User: What chemical problem does a binder face on this PemK/MazF family toxin, from a type II toxin-antitoxin system of Actinomycetota?

The target is: MRGELQWAEFVHDDGTVKRRPVLELSALELTAPFVVPATTTVRGLPSEVSLAGYGVRGVLNTLAAGPIRRDSLVEVIGFVDQPLLDEVCAALAWTTGCR

The starting 63-residue minibinder is: MRWKVEVADDDGNSLAVFEVPAEVVKDMSPDERIEFFAEEARKRGVEGIDDGDYYLLAKKVPN

Predicted starting complex, target first:
């Protein structure tokens, strides 16, 4: 659901599984929702949006935004509000050159 | 009100879950609260806090 922050599982080429928080941006209930993953590596770029206001260490990294299989979303963390979604959309516009 | 805090390693595995009374951090900014919770995790023996390869999730919950 748009605005939902969740743990997502990412399977690497060597078969290891890592979990990261992701934010769902897609407006529709899709089998491959569009998400923005969180990272603990903070670079201070306009492509990044802080999650500290939601009690989460790190930033959403719009450079890594993309579709993910819905069955990779394994645990709900919480929901963000519209001001954060607007920040993420602005950061994504910067990342894609659409501003 | 209290903060329920979970710390996870960079693979997403839970390392600790603990609570902090909201009064303890009431005058802190969001970034300051996260640093306080990370230090609490260090005091509790969570490894890897100094390396920065961990997730920390804090949610304010009713008593």
């Amino acid at each position: 659901m748009r605005g939902e922050l969740q743990w997502a599982e990412f399977v690497h080429d060597d078969g290891t599984v890592k979990r990261r928080p992701v934010l769902e941006l897609s407006a529709l209930e899709l089998t491959a929702p569009f998400v923005v993953p969180a990272t603990t590596t903070v670079r201070g770029l306009p492509s990044e949006v802080s999650l500290a206001g939601y009690g989460v260490r790190g930033v959403l990294n719009t450079l890594a935004a993309g579709p993910i299989r819905r069955d990779s979303l394994v645990e709900v963390i919480g929901f963000v509000d519209q001001p954060l979604l607007d920040e993420v959309c602005a950061a994504l516009a910067w990342t894609t050159g659409c501003r | 009100m209290r903060w329920k805090v979970e710390v996870a390693d960079d693979d997403g595995n839970s390392l600790a879950v603990f609570e902090v009374p909201a009064e303890v951090v009431k005058d802190m900014s969001p970034d300051e609260r996260i640093e306080f919770f990370a230090e609490e995790a260090r005091k509790r023996g969570v490894e890897g806090i100094d390396d920065g390869d961990y997730y920390l999730l804090a949610k304010k919950v009713p008593n």

Reply: The site mixes nonpolar side chains, positively charged lysine and arginine, and exposed backbone, so a binder must cover greasy surface while satisfying the polar groups beside it. All structures and outcomes here are computed predictions, untested by experiment. Each step makes a substitution in the parent, the best binder so far.

User: Can the Y54F variant out-bind the parent?

Reply: No, it is predicted to tie, so the parent stays. Binder loop residue 54 loses a hydrogen bond to target Arg57 but keeps its backbone bond and packing there, suggesting that the hydroxyl is dispensable.

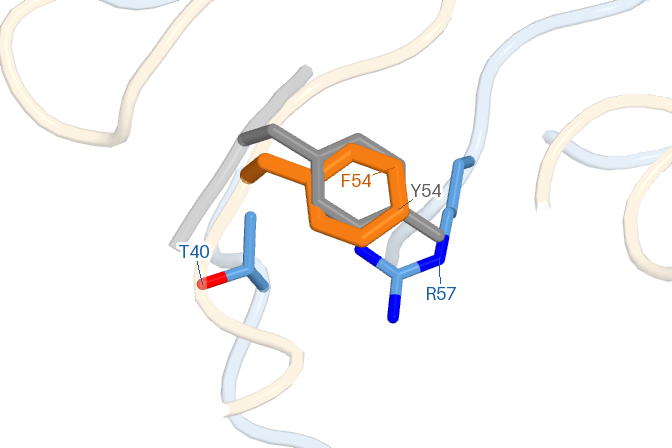
Y54F beside target Thr40 and Arg57, with the old side chain gray, the new one orange and target residues blue. Only one of the repeated predictions is pictured each time, with dashes for its possible hydrogen bonds; the text goes by what most predictions agree on, which may be fewer bonds.

User: Where does L56R stand relative to the parent?

Reply: Far behind in predicted binding. Leu56, on the binder's third strand, pairs backbones with target Arg57 and rests against it. The variant has no reliable placement; repulsion between the arginines is one possible cause.

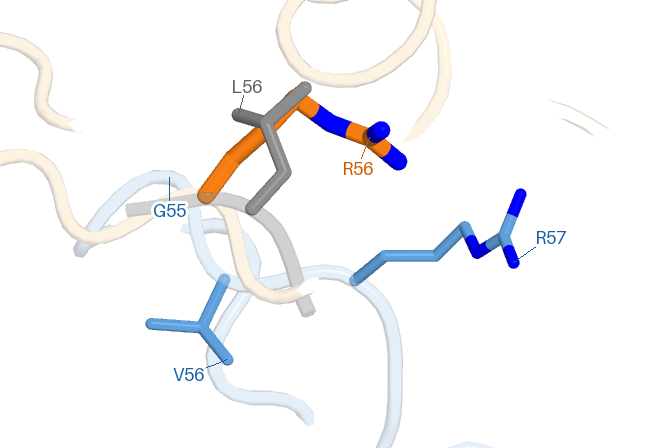
L56R beside target Gly55, Val56 and Arg57.

User: Is binding gained or reduced with L57N?

Reply: Predicted binding is sharply reduced. Binder Leu57, on the same strand, nestles against target Trp7, Val56 and Ile77. Asparagine yields no trustworthy pose, probably because its amide suits this nonpolar patch poorly.

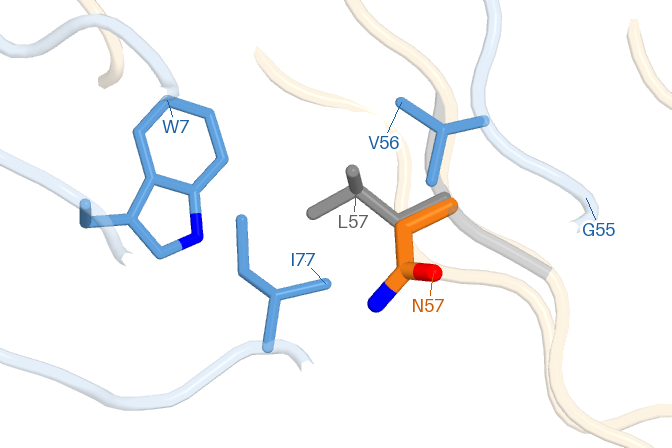
L57N beside target Trp7, Val56 and Ile77.

User: Would Y55V count as affinity-maturing?

Reply: No, it severely erodes predicted affinity. Tyr55, also on the binder's third strand, lies against target Trp7, Arg20, Pro21 and Thr40. Valine reaches only Trp7 and Pro21, and the binder's loop contacts shift. It seems too small for this surface.

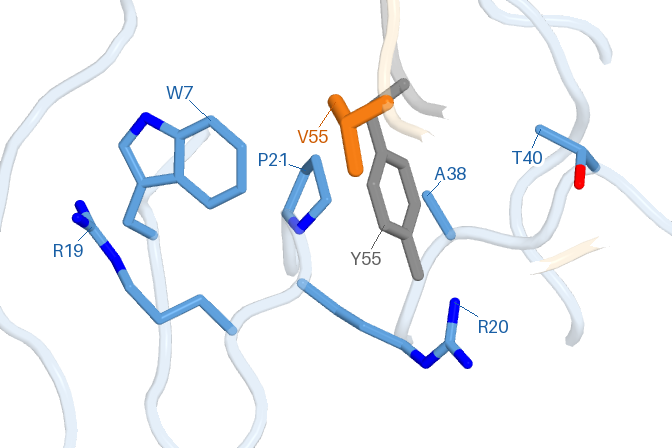
Y55V beside target Trp7, Arg20, Pro21 and Thr40.

User: Could L57A weaken the interaction?

Reply: Yes, a large weakening is predicted. Alanine still meets target Trp7 and Ile77 but loses Val56. Other contacts rearrange, and a new salt bridge from binder Glu6 to target Arg19 does not compensate. Being nonpolar is apparently insufficient without leucine's bulk.

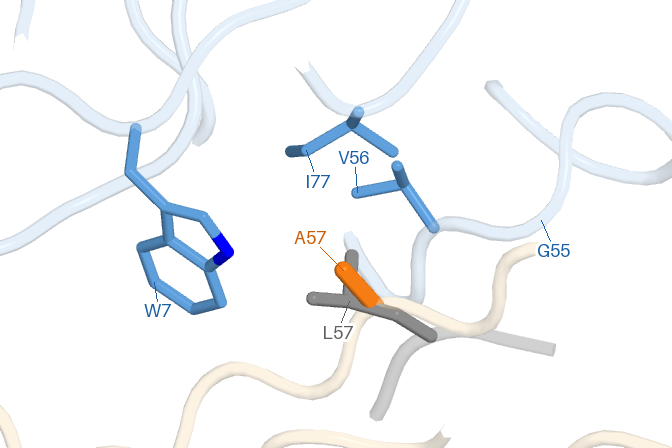
L57A beside target Trp7, Val56 and Ile77.

User: What happens to affinity with P30V?

Reply: Computed affinity falls steeply. Pro30, in the binder's first helix, sits against target loop residues Ala52 and Gly53. The variant cannot be placed with confidence, so contacts offer no explanation.

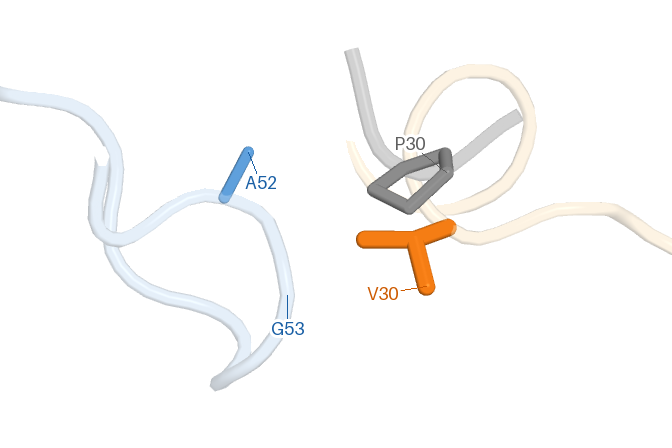
P30V beside target Ala52 and Gly53.

User: Can L56D out-bind the parent?

Reply: No, it is predicted to fall far short. No dependable pose remains to compare with leucine's hold on target Arg57. Since both charges fare badly, losing nonpolar packing is a likelier explanation than repulsion alone.

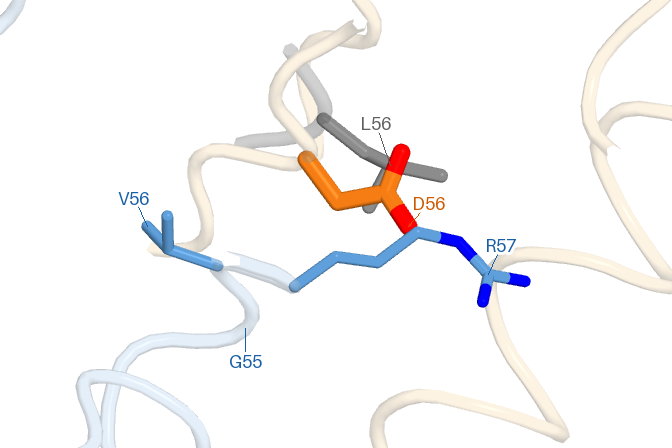
L56D beside target Gly55, Val56 and Arg57.

User: Where does Y55W stand against the parent?

Reply: Far ahead in predicted binding, and it becomes the parent. Tryptophan keeps tyrosine's partners, adds target Ala38 and Thr39, and hydrogen-bonds to the backbone of target Arg19. Its larger ring system and NH donor plausibly fit this surface better. Meanwhile, binder Asp10 replaces Asp11 in backbone pairing with Arg19, and binder Ala8 and Ala58 lose packing.

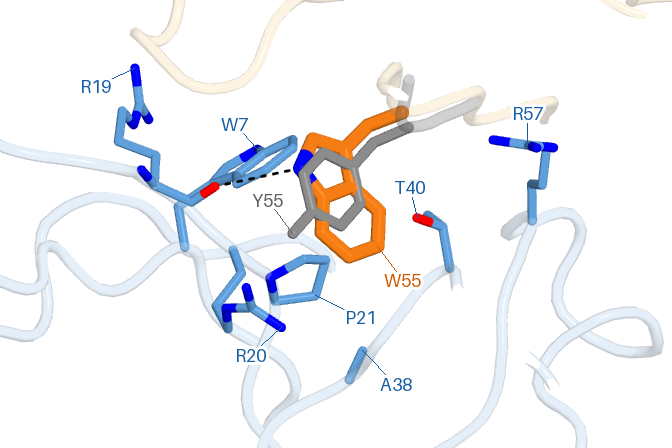
Y55W beside target Trp7, Arg19, Arg20, Pro21, Ala38 and Thr40.

User: Does D31L gain or reduce binding?

Reply: Neither; predicted binding is about unchanged, and the parent stays. Binder helix residue Asp31 only grazes target Ser50 and Ala52, and leucine merely brushes Ala52, so the position looks peripheral.

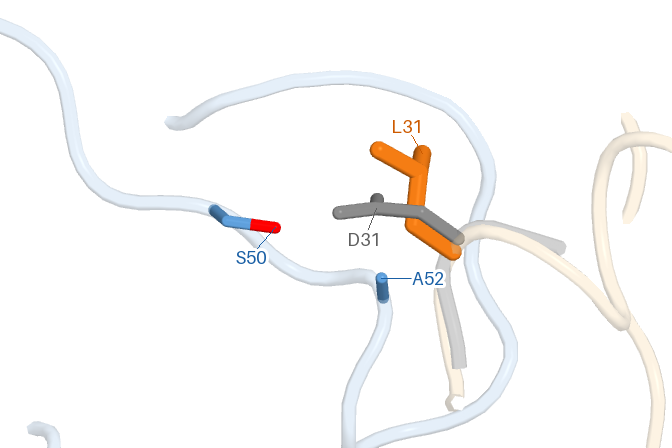
D31L beside target Ser50 and Ala52.

User: Would D10R mature affinity?

Reply: No, modelled affinity stays flat, so aspartate is retained. Binder Asp10 leans on target Lys18 and pairs backbones with Arg19, whereas arginine hardly reaches Arg19. Binder Trp55 also loses its hydrogen bond. Binder Asp11 takes over the loop contacts, which may cushion the substitution.

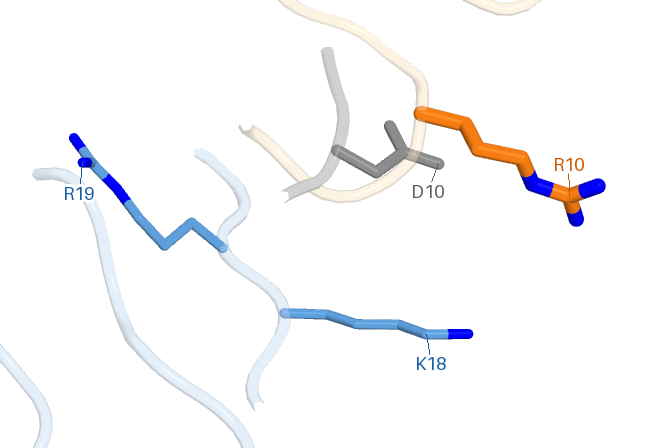
D10R beside target Lys18 and Arg19.

User: Could I34Q weaken the interaction?

Reply: Yes, it is expected to weaken it greatly. Binder helix residue Ile34 presses against target Gly55 and Arg57, while glutamine keeps only Arg57. Binder Asp10 and Trp55 also lose their hydrogen bonds to target Arg19, so a polar group here may unsettle the wider interface.

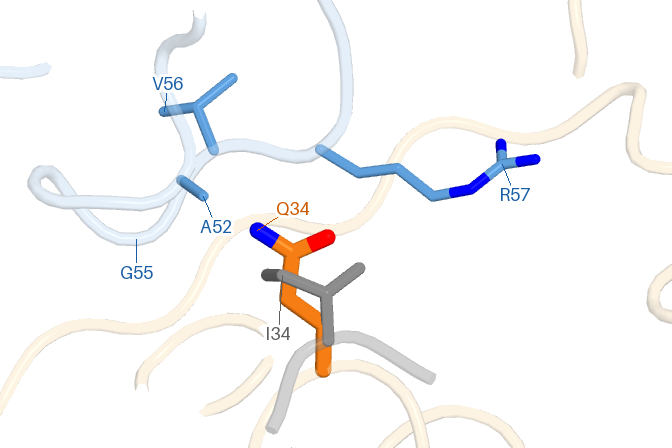
I34Q beside target Ala52, Gly55, Val56 and Arg57.

User: What happens to affinity when P30A is introduced?

Reply: Predicted affinity holds steady, and the parent is kept. Alanine retains target Ala52 but loses Gly53. Proline thus seems unnecessary, and valine's trouble may lie in its branched shape, although that step uses the earlier parent.

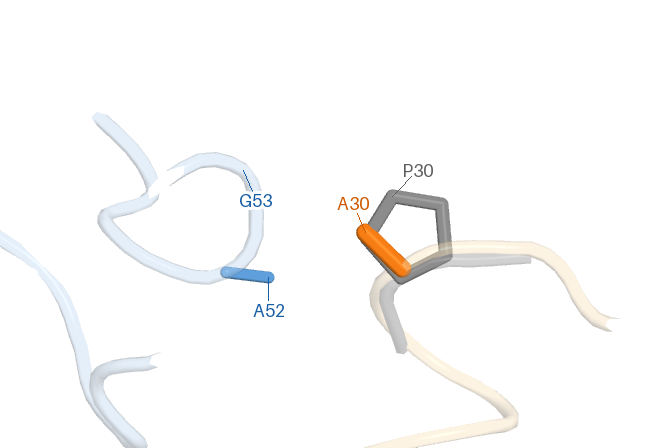
P30A beside target Ala52 and Gly53.

User: Can L57N out-bind the parent now that it carries Trp55?

Reply: No, it again falls short in the prediction. Leucine's packing against target Trp7, Val56 and Ile77 gives way to glancing contact with target Tyr54, Gly55, Val56 and Ile77. This patch appears to need a hydrophobic partner in either background.

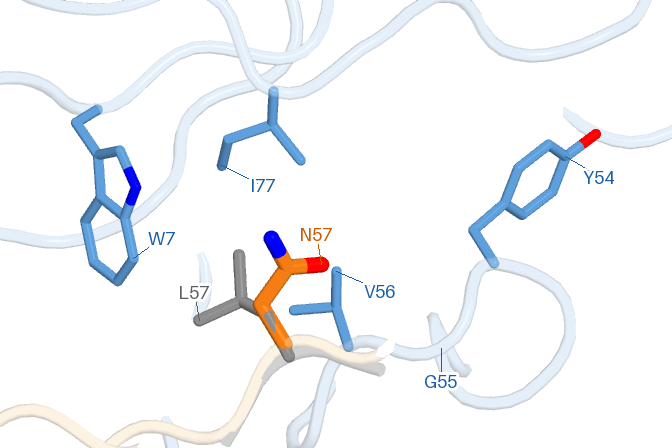
L57N beside target Trp7, Tyr54, Gly55, Val56 and Ile77.

User: Where does W55T stand relative to the parent?

Reply: Far behind in modelled binding. Of tryptophan's partners, threonine keeps only target Trp7 and Pro21, much like valine. Binder Gly52 and Tyr54 lose their backbone hydrogen bonds to target Arg57, and a new salt bridge to it from binder Glu35 does not make up the difference.

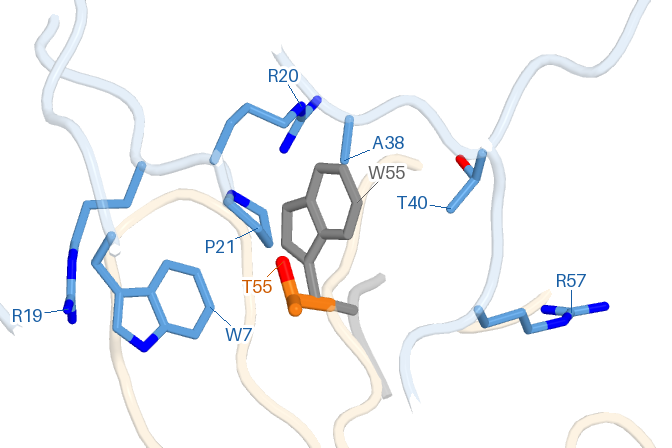
W55T beside target Trp7, Pro21, Thr40 and Arg57.

User: Is binding gained or reduced with W55S?

Reply: Greatly reduced, by prediction. Tryptophan's broad contact is replaced by no convincing pose at all, consistent with this position needing a large aromatic side chain.

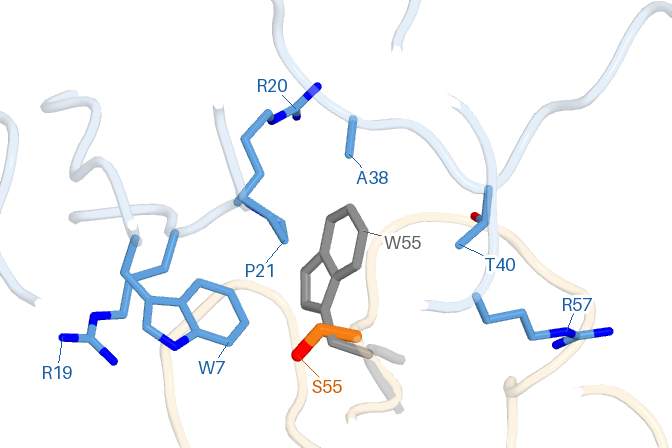
W55S beside target Trp7, Arg20, Pro21 and Thr40.

User: Would I34V be an affinity-maturing substitution?

Reply: No, it erodes computed affinity. Valine keeps target Arg57 and trades Gly55 for Ala52. It costs less than glutamine, suggesting that nonpolar character helps and that isoleucine's extra carbon improves the fit.

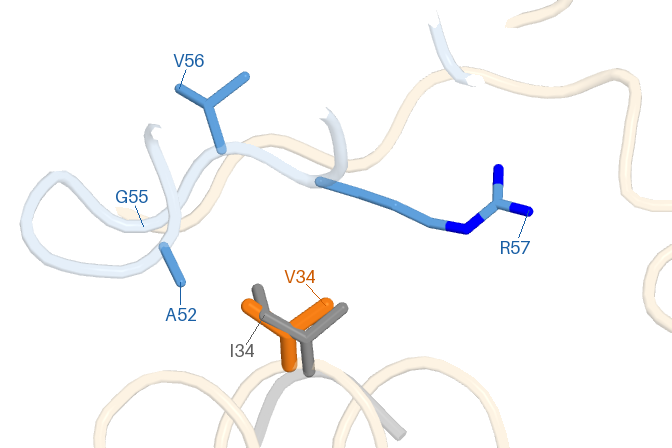
I34V beside target Ala52, Gly55 and Arg57.

User: Could D11E weaken the interaction?

Reply: Unlikely; it is predicted to strengthen it, and the variant becomes the parent. Both aspartate and glutamate at this binder loop position form a salt bridge with target Lys18, so the contacts do not explain the gain. The longer side chain may reach the lysine more comfortably.

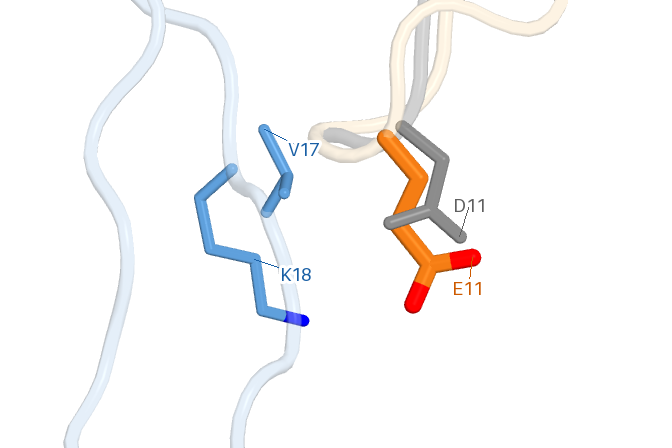
D11E beside target Val17 and Lys18.

User: What happens to affinity with L56Q?

Reply: Predicted affinity falls. Glutamine preserves the backbone pairing and packing with target Arg57, but binder Ile34 loses target Gly55, and binder Leu57 loses target Val56. Leucine may help seat the surrounding nonpolar residues.

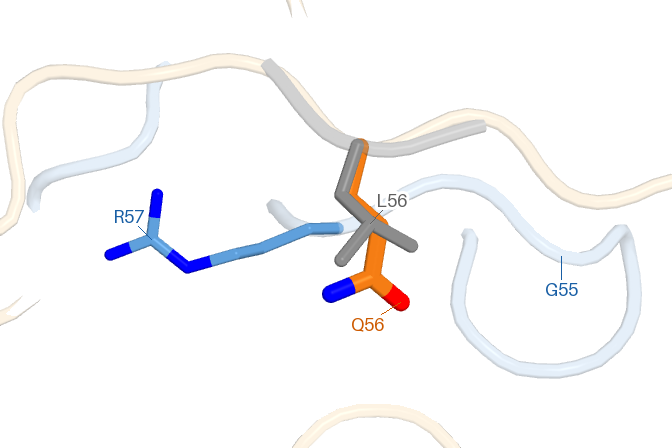
L56Q beside target Gly55 and Arg57.

User: Which design is best overall?

Reply: The one carrying Y55W and D11E, which is predicted to bind far better than the start and has a confidently modelled interface.

Its sequence is: MRWKVEVADDEGNSLAVFEVPAEVVKDMSPDERIEFFAEEARKRGVEGIDDGDYWLLAKKVPN

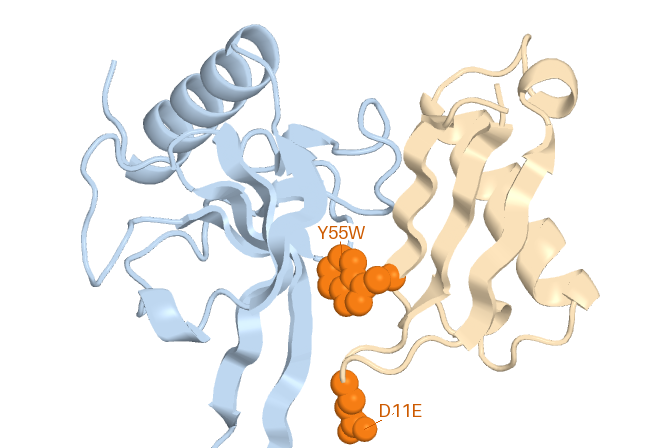
The final complex, with the target pale blue, the binder pale orange and the Y55W and D11E side chains as orange spheres.

User: What does this target want from a binder?

Reply: The predictions favor a strand that pairs its backbone with target Gly55 and Arg57 and carries substantial hydrophobic side chains. On the binder, that means tryptophan at 55 to span the surface around target Trp7, Pro21 and Thr40, leucine at 56 against target Arg57, and leucine at 57 against target Trp7, Val56 and Ile77. They also favor isoleucine at binder position 34, and glutamate over aspartate at 11, facing target Lys18.

The binder tolerates Y54F, D31L, D10R and P30A individually, without predicted gain. The predictions argue against small side chains at 55, charged or polar ones at 56, smaller or polar ones at 34 and 57, and valine at 30.